Side-chain substitutions in a minibinder against kynurenine formamidase

The target is kynurenine formamidase from Methanocorpusculaceae.

Target sequence: MKVHDVSVGLHPGMYVYPGDPEFSLIRMKTGDAFISSLSLGTHTGTHIDAPAHYFENGIPVDKLALENLITSAEVVTPPLMPTRNCTAVLFKNAAPLSLETAKQLLLADIKTVGCDTPSIGDDDVHRFLLENGIIIIEMLDLSNILDGVYRMIALPLKIEGADASPARVVLVEDRV

Starting minibinder sequence: HKLTRREQIELIQFYAEAIPEAIETLKALHQALADALDDGKPDAEIAGIEFGIVFNERILRVSIRAHAEAVYDYEFNN

Folding the sequences together gives this model.
């Protein structure tokens, strides 16, 4: 079994989308132990968008169907489209997704789409995907991942009512 | 969220329209594959067309199933 960590590191001074909260980590000592105060946005680093990101009454991140986040994923490099029967597709070296491609993913019954860029596409693409129950993962680090099929584990924090969550995302190879 | 009757009809229409579009796309892709083979195109170009065929075959299969399910839900699960 080989596990690939496809998550970006979180650190002070990291990239954040313009207008989003800065990342901060303040270490302090309490008695003989160390704890830290953490501050970040829900879209900081590798993260999972929920319908609540674009729809006031949309499903929040803590209510996402985990079976679509612990599933088989196909990594493809555009302009190639997925050829395997996976419920998730991860675009490596992604260009912004077109609305036409988003419609094709829905028609193919894809449940989760990911990209290695700060954003999967424009507002219309986000709304289309989220309105139709397709989960979005952004800011993946796929730089060392060959195209192919993996077992994806992409778990958000259980942030009740939130629009998104940072996530630790891994791709597992079940080779003998 | 339970769909309204109108939303159910719109879903039926969405997949009903997707089916003939996928068929036409597959016809064009099969023609493009045949032409690319005849012209001796690079392996990468041929593979891209083949990937497109496999993907659109999935779209057709899913659209047929989704259309049938939407029709059933409209008739029996409103």
């Amino acid at each position: 079994m080989k596990v690939h960590d496809v998550s970006v590191g979180l650190h002070p001074g990291m990239y954040v989308y313009p207008g989003d909260p800065e990342f901060s980590l303040i270490r302090m000592k309490t008695g003989d132990a160390f704890i830290s105060s953490l501050s970040l946005g829900t879209h900081t680093g590798t993260h999972i968008d929920a319908p609540a990101h674009y729809f006031e009454n949309g499903i929040p991140v803590d209510k996402l169907a985990l079976e679509n986040l612990i599933t088989s994923a196909e990594v493809v490099t555009p302009p190639l489209m997925p050829t395997r029967n996976c419920t998730a597709v991860l675009f490596k070296n992604a260009a912004p997704l077109s609305l036409e491609t988003a419609k094709q993913l829905l028609l193919a019954d894809i449940k989760t789409v990911g990209c290695d860029t700060p954003s999967i596409g424009d507002d219309d693409v986000h709304r289309f995907l989220l309105e139709n129950g397709i989960i979005i993962i952004e800011m993946l680090d796929l730089s060392n991942i060959l195209d192919g099929v993996y077992r994806m584990i992409a778990l958000p924090l259980k942030i009740e009512g939130a629009d998104a969550s940072p996530a630790r995302v891994v791709l597992v190879e079940d080779r003998v | 969220h339970k769909l309204t009757r109108r939303e159910q009809i719109e879903l039926i229409q969405f997949y009903a329209e997707a089916i003939p579009e996928a068929i036409e796309t597959l016809k064009a892709l099969h023609q493009a594959l045949a032409d690319a083979l005849d012209d001796g195109k690079p392996d990468a170009e041929i593979a891209g067309i083949e990937f497109g065929i496999v993907f659109n075959e999935r779209i057709l299969r899913v659209s047929i199933r989704a259309h049938a399910e939407a029709v059933y839900d409209y008739e029996f699960n409103n």

All structures and effects on binding described here are computed, not measured.

The first variant applies F51M/R58F/R61T to the starting sequence, our initial working design. On the binder's second helix, F51 rests against target L80 and T83, while R58 lies against A108 and hydrogen-bonds to the backbone of R84, C86 and A108. Binder R61 has no consistent partner. Predicted affinity falls sharply, and the variant is set aside. The model cannot place it reliably, so its new contacts are unknown. Phenylalanine cannot supply arginine's hydrogen bonds, which is one plausible cause.

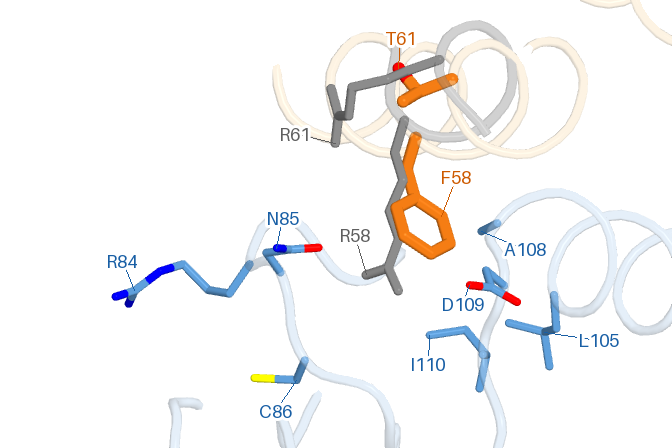
R58F and R61T overlaid on the earlier pose, with old side chains gray, new ones orange and target residues, including R84, C86 and A108, blue. Here and below, any dashes link polar atoms that lie close in one sampled model; the text follows the consensus of the predictions, so the two can differ.

A18I/V54N/R58S changes the same arginine along with binder A18, which touches target L107 from the first helix, and V54, which touches target T83. This variant is predicted to bind far worse and is dropped. No dependable binding mode emerges. Serine is probably too short to reach the target backbone as arginine does, although the other substitutions may also contribute.

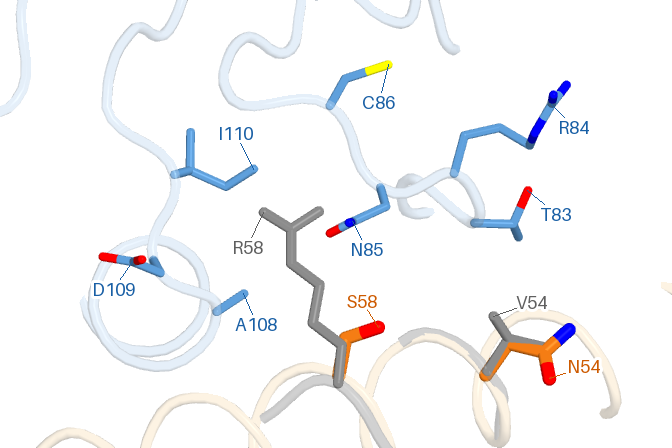
R58S and V54N on the earlier pose, near target T83, R84, C86 and A108.

In F14V/A18M/V62S, all the replaced binder residues touch target L107. F14 also reaches L106, and V62 reaches A108 and D109. The result is a large predicted loss, so the working design stands. The variant's placement is uncertain, but changing size and polarity around one leucine could well spoil the hydrophobic fit.

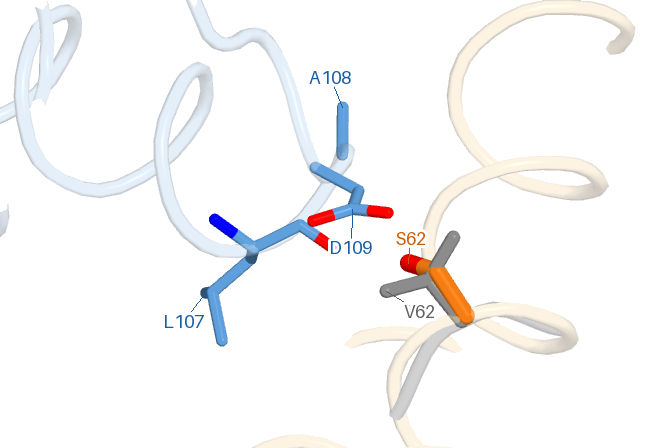
V62S on the earlier pose, beside target L107, A108 and D109.

F55Y/R58K/R65Y alters binder F55, which nestles among target M81, P82, Q104 and A108, together with the backbone-binding R58 and with R65, which forms a salt bridge to target D109. The combination is expected to reduce affinity greatly and is not kept. It yields no trustworthy complex. Even conservative changes may be costly: tyrosine brings a hydroxyl into largely nonpolar surroundings, and lysine keeps arginine's charge without its branched array of hydrogen-bond donors.

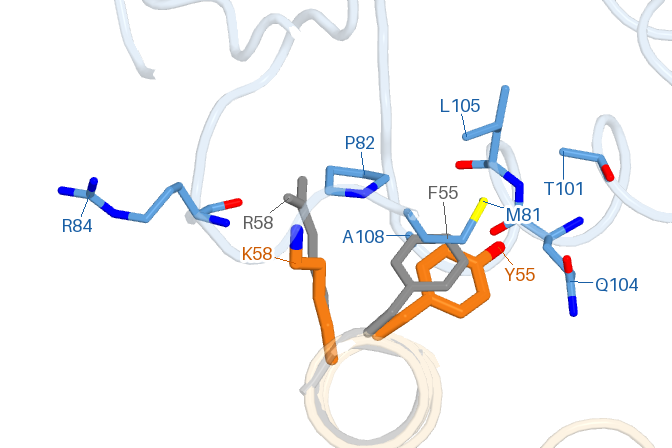
F55Y and R58K on the earlier pose, near target M81, P82, R84, Q104 and A108.

F51T replaces the binder ring lying against target L80 and T83 with a small, hydroxyl-bearing side chain. Predicted affinity rises sharply, and this becomes the working design. T51 hydrogen-bonds to the backbone of target M81 and touches M81 and T83. Elsewhere, binder F55 gains contact with L105, while F14 loses L106. Loops often leave backbone groups free to pair, and a small polar residue probably exploits this while letting the helix settle closer.

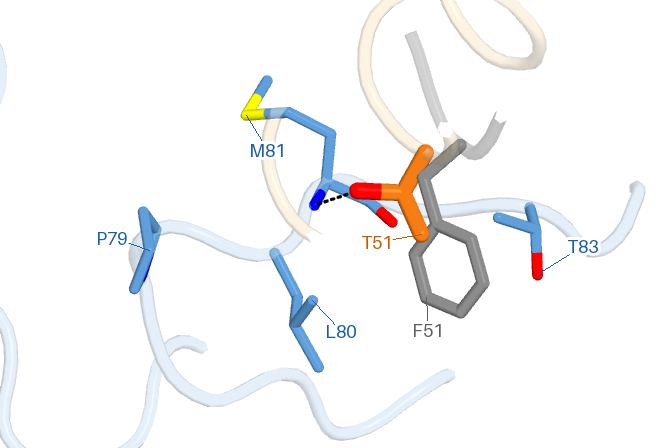
F51T beside target P79, L80, M81 and T83.

F14W/R58W/V62I adds bulk at binder F14, now touching target L107, at R58, still bonded to the target backbone, and at V62, beside target A108 and D109. By the model, the variant is much less likely to bind, and it is discarded. With no reliable structure to inspect, crowding and the loss of arginine's hydrogen bonds both remain possible explanations.

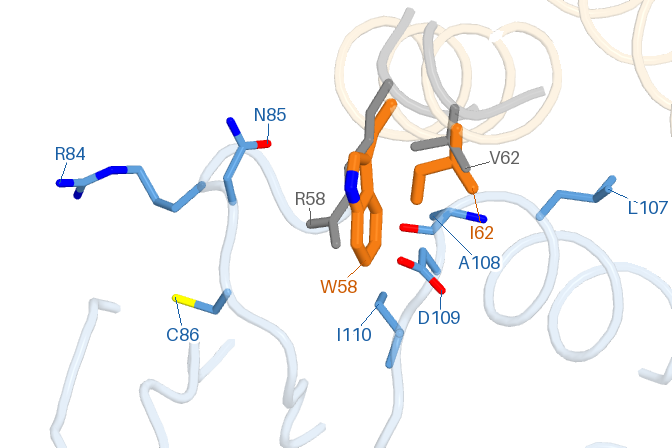
R58W and V62I on the earlier pose, near target R84, C86, A108 and D109.

I59Q puts an amide where the binder's isoleucine meets target Q104, L107 and A108. A large predicted loss follows, so I59 stays. Although the model finds no convincing arrangement, this result can be assigned to a single substitution. Glutamine probably pays to shed water without finding hydrogen-bond partners in a site suited to hydrocarbon.

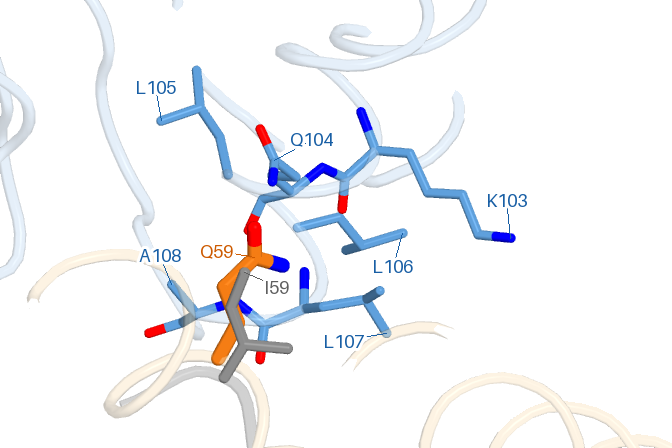
I59Q on the earlier pose, facing target Q104, L107 and A108.

A18I/A47G/S63R changes binder A18, which contacts target L107, and two peripheral residues: A47 grazes target L80, and S63 grazes L107. Predicted affinity falls steeply, leaving the working design unchanged. The new contacts cannot be established. Isoleucine and arginine may crowd L107, and glycine may destabilize the helix.

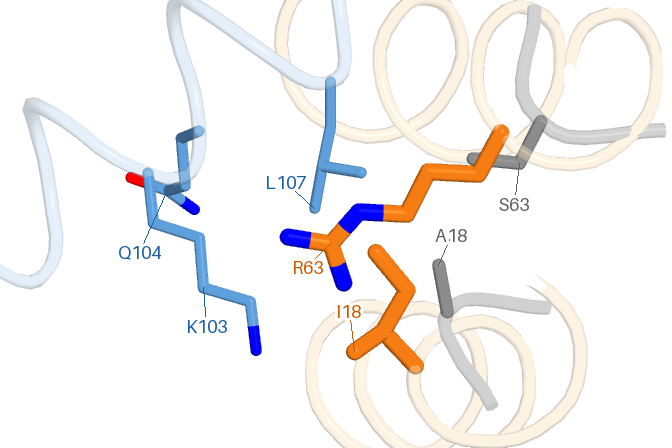
S63R and A18I on the earlier pose, near target K103, Q104 and L107.

Next is G52M/V54Y/F55M. Binder G52 lies just within reach of target M81, V54 meets T83, and F55 sits among M81, P82, Q104, L105, A108 and I110. The variant is predicted to bind much worse and is abandoned. Its position on the target is unresolved. A flexible methionine may fill the aromatic ring's site poorly, or tyrosine may be too large at position 54.

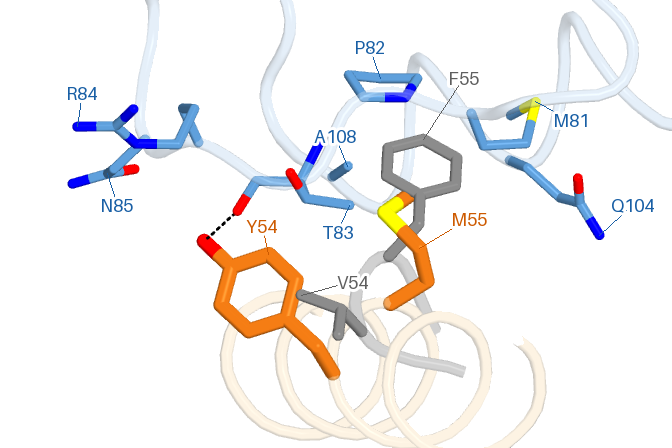
F55M and V54Y with target M81, P82, T83, Q104 and A108.

G52L alone adds a side chain where the binder only brushes target M81. Predicted affinity is essentially unchanged, and glycine is retained. L52 does lie against M81, and binder F14 regains target L106. There appears to be room here, but the added contacts bring no evident benefit.

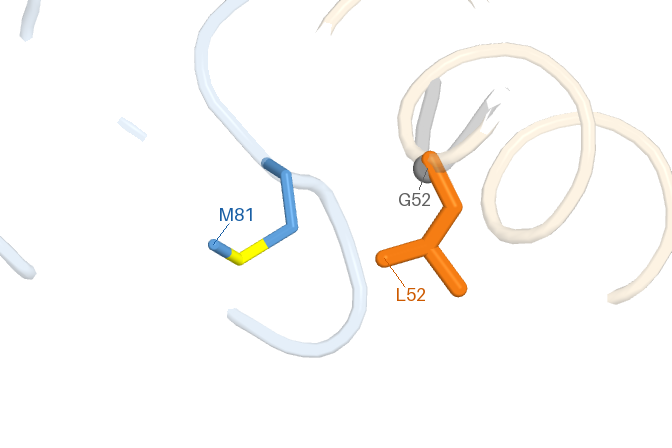
G52L beside target M81.

F14L/T51S/I59V trims binder F14 at target L107, T51 at M81 and T83, and I59 at Q104, L107 and A108. The variant is expected to bind about as well as the working design, which stays in place. L14 and V59 keep the same partners, and S51 preserves the backbone hydrogen bond while touching L80 and M81. Binder V62 and R65 lose their contacts with target D109. Preserving each side chain's polar or nonpolar character probably explains the tolerance.

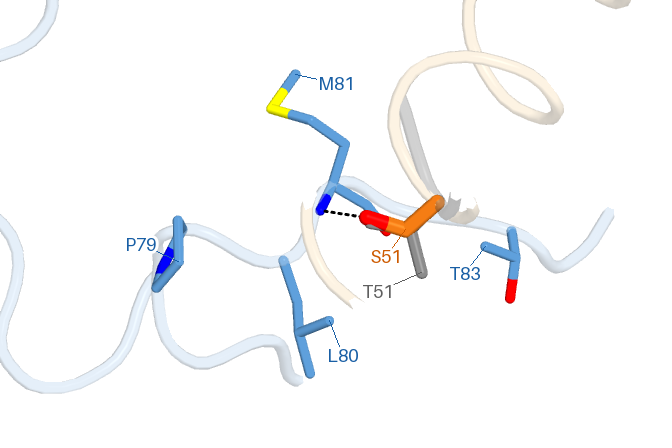
T51S beside target P79, L80, M81 and T83.

G48V replaces a binder glycine that makes only glancing contact with target P79 and L80. It is expected to enhance affinity and joins the working design. V48 rests against P79, binder F14 recovers target L106, and R58 adds contact with N85, although the salt bridge from R65 to D109 is lost. Valine probably helps by covering nonpolar loop surface that glycine leaves exposed.

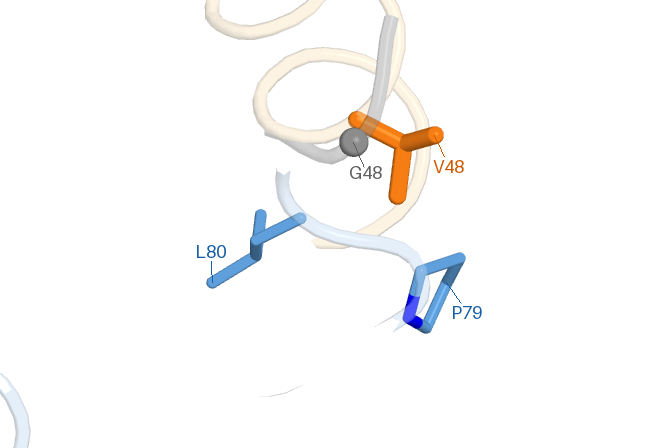
G48V beside target P79 and L80.

T51S/F55W/N56F changes binder T51, bonded to the target M81 backbone, F55, surrounded by M81, P82, Q104, L105 and A108, and N56, which scarcely reaches Q104. The outcome is a predicted gain, and all three substitutions are carried forward. S51 keeps the hydrogen bond, and F56 leans on Q104. W55 retains the old ring's partners, reaches I110 and hydrogen-bonds to Q104. Binder F14, V48 and V62 also pick up target K103, L80 and L107, respectively. Tryptophan's larger ring and NH donor offer an attractive explanation, but no variant isolates their effect.

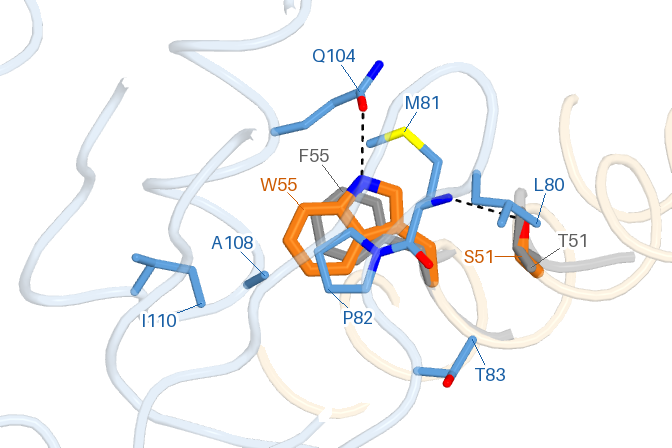
F55W and T51S with target L80, M81, P82, Q104, A108 and I110.

A18S adds a hydroxyl to the binder alanine touching target L107. Predicted binding hardly moves, and alanine stays. Serine maintains the contact, probably because it is nearly as small.

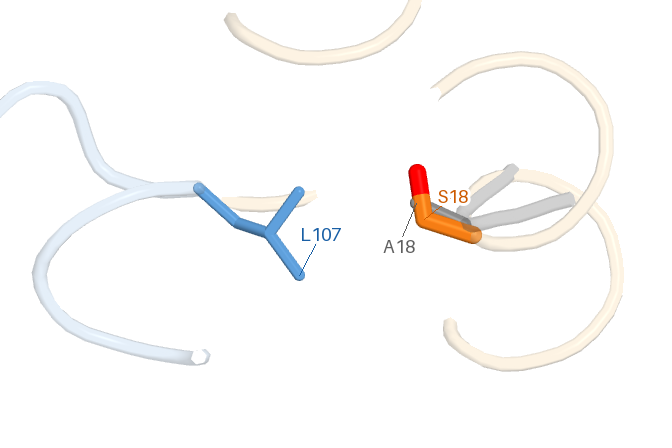
A18S beside target L107.

F14Q exchanges the binder ring spanning target K103, L106 and L107 for a polar side chain. The model predicts about the same affinity, so the substitution is not adopted. Q14 merely skims L106, and binder V62 loses contact with L107. That so much contact can go at little cost suggests that position 14 contributes less than its appearance implies.

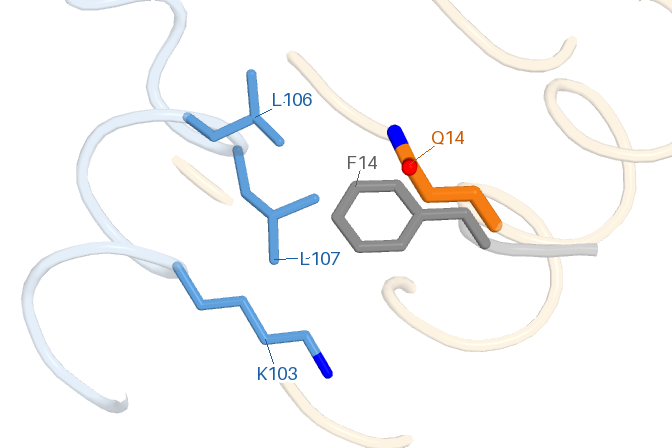
F14Q beside target K103, L106 and L107.

The best design overall carries G48V/F51S/F55W/N56F relative to the start. It is predicted to bind far better than the starting minibinder, and its interface is modelled with confidence.

Final sequence: HKLTRREQIELIQFYAEAIPEAIETLKALHQALADALDDGKPDAEIAVIESGIVWFERILRVSIRAHAEAVYDYEFNN

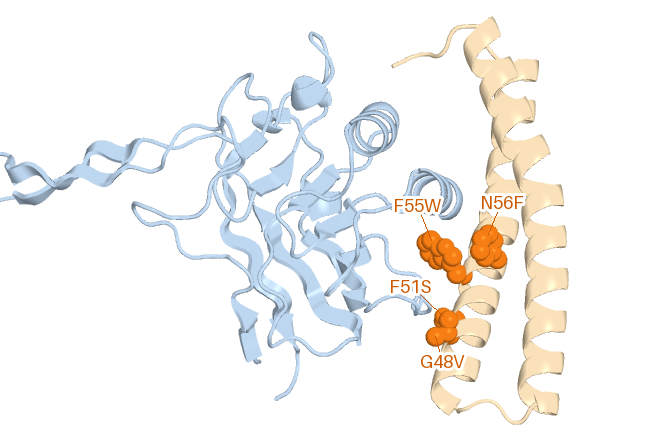
The final complex, with the target pale blue, the binder pale orange and side chains that differ from the start as orange spheres.

The predictions favor a binder whose second helix engages both the target loop from P79 to C86 and the target helix from K103 to A108. Along the loop, they favor valine at binder position 48 and a small hydroxyl-bearing residue, serine or threonine, at 51 to pair with the M81 backbone. At the center, they favor an aromatic residue at 55, best as tryptophan accompanied by F56 and S51, and a branched hydrocarbon, isoleucine or valine, at 59. Arginine at 58 appears worth preserving for its bonds to the target backbone: every variant replacing it is predicted to bind far worse, though each also carries other substitutions.

Around this core, the favored design keeps compact side chains at binder positions 18, 54 and 62. Position 14 tolerates leucine or glutamine, position 52 accepts leucine, and the R65 salt bridge seems dispensable. The predictions argue most directly against phenylalanine at 51 and glutamine at 59. With less certainty, because the substitutions come in groups, they also discourage bulk at 18 and tyrosine or methionine at 55.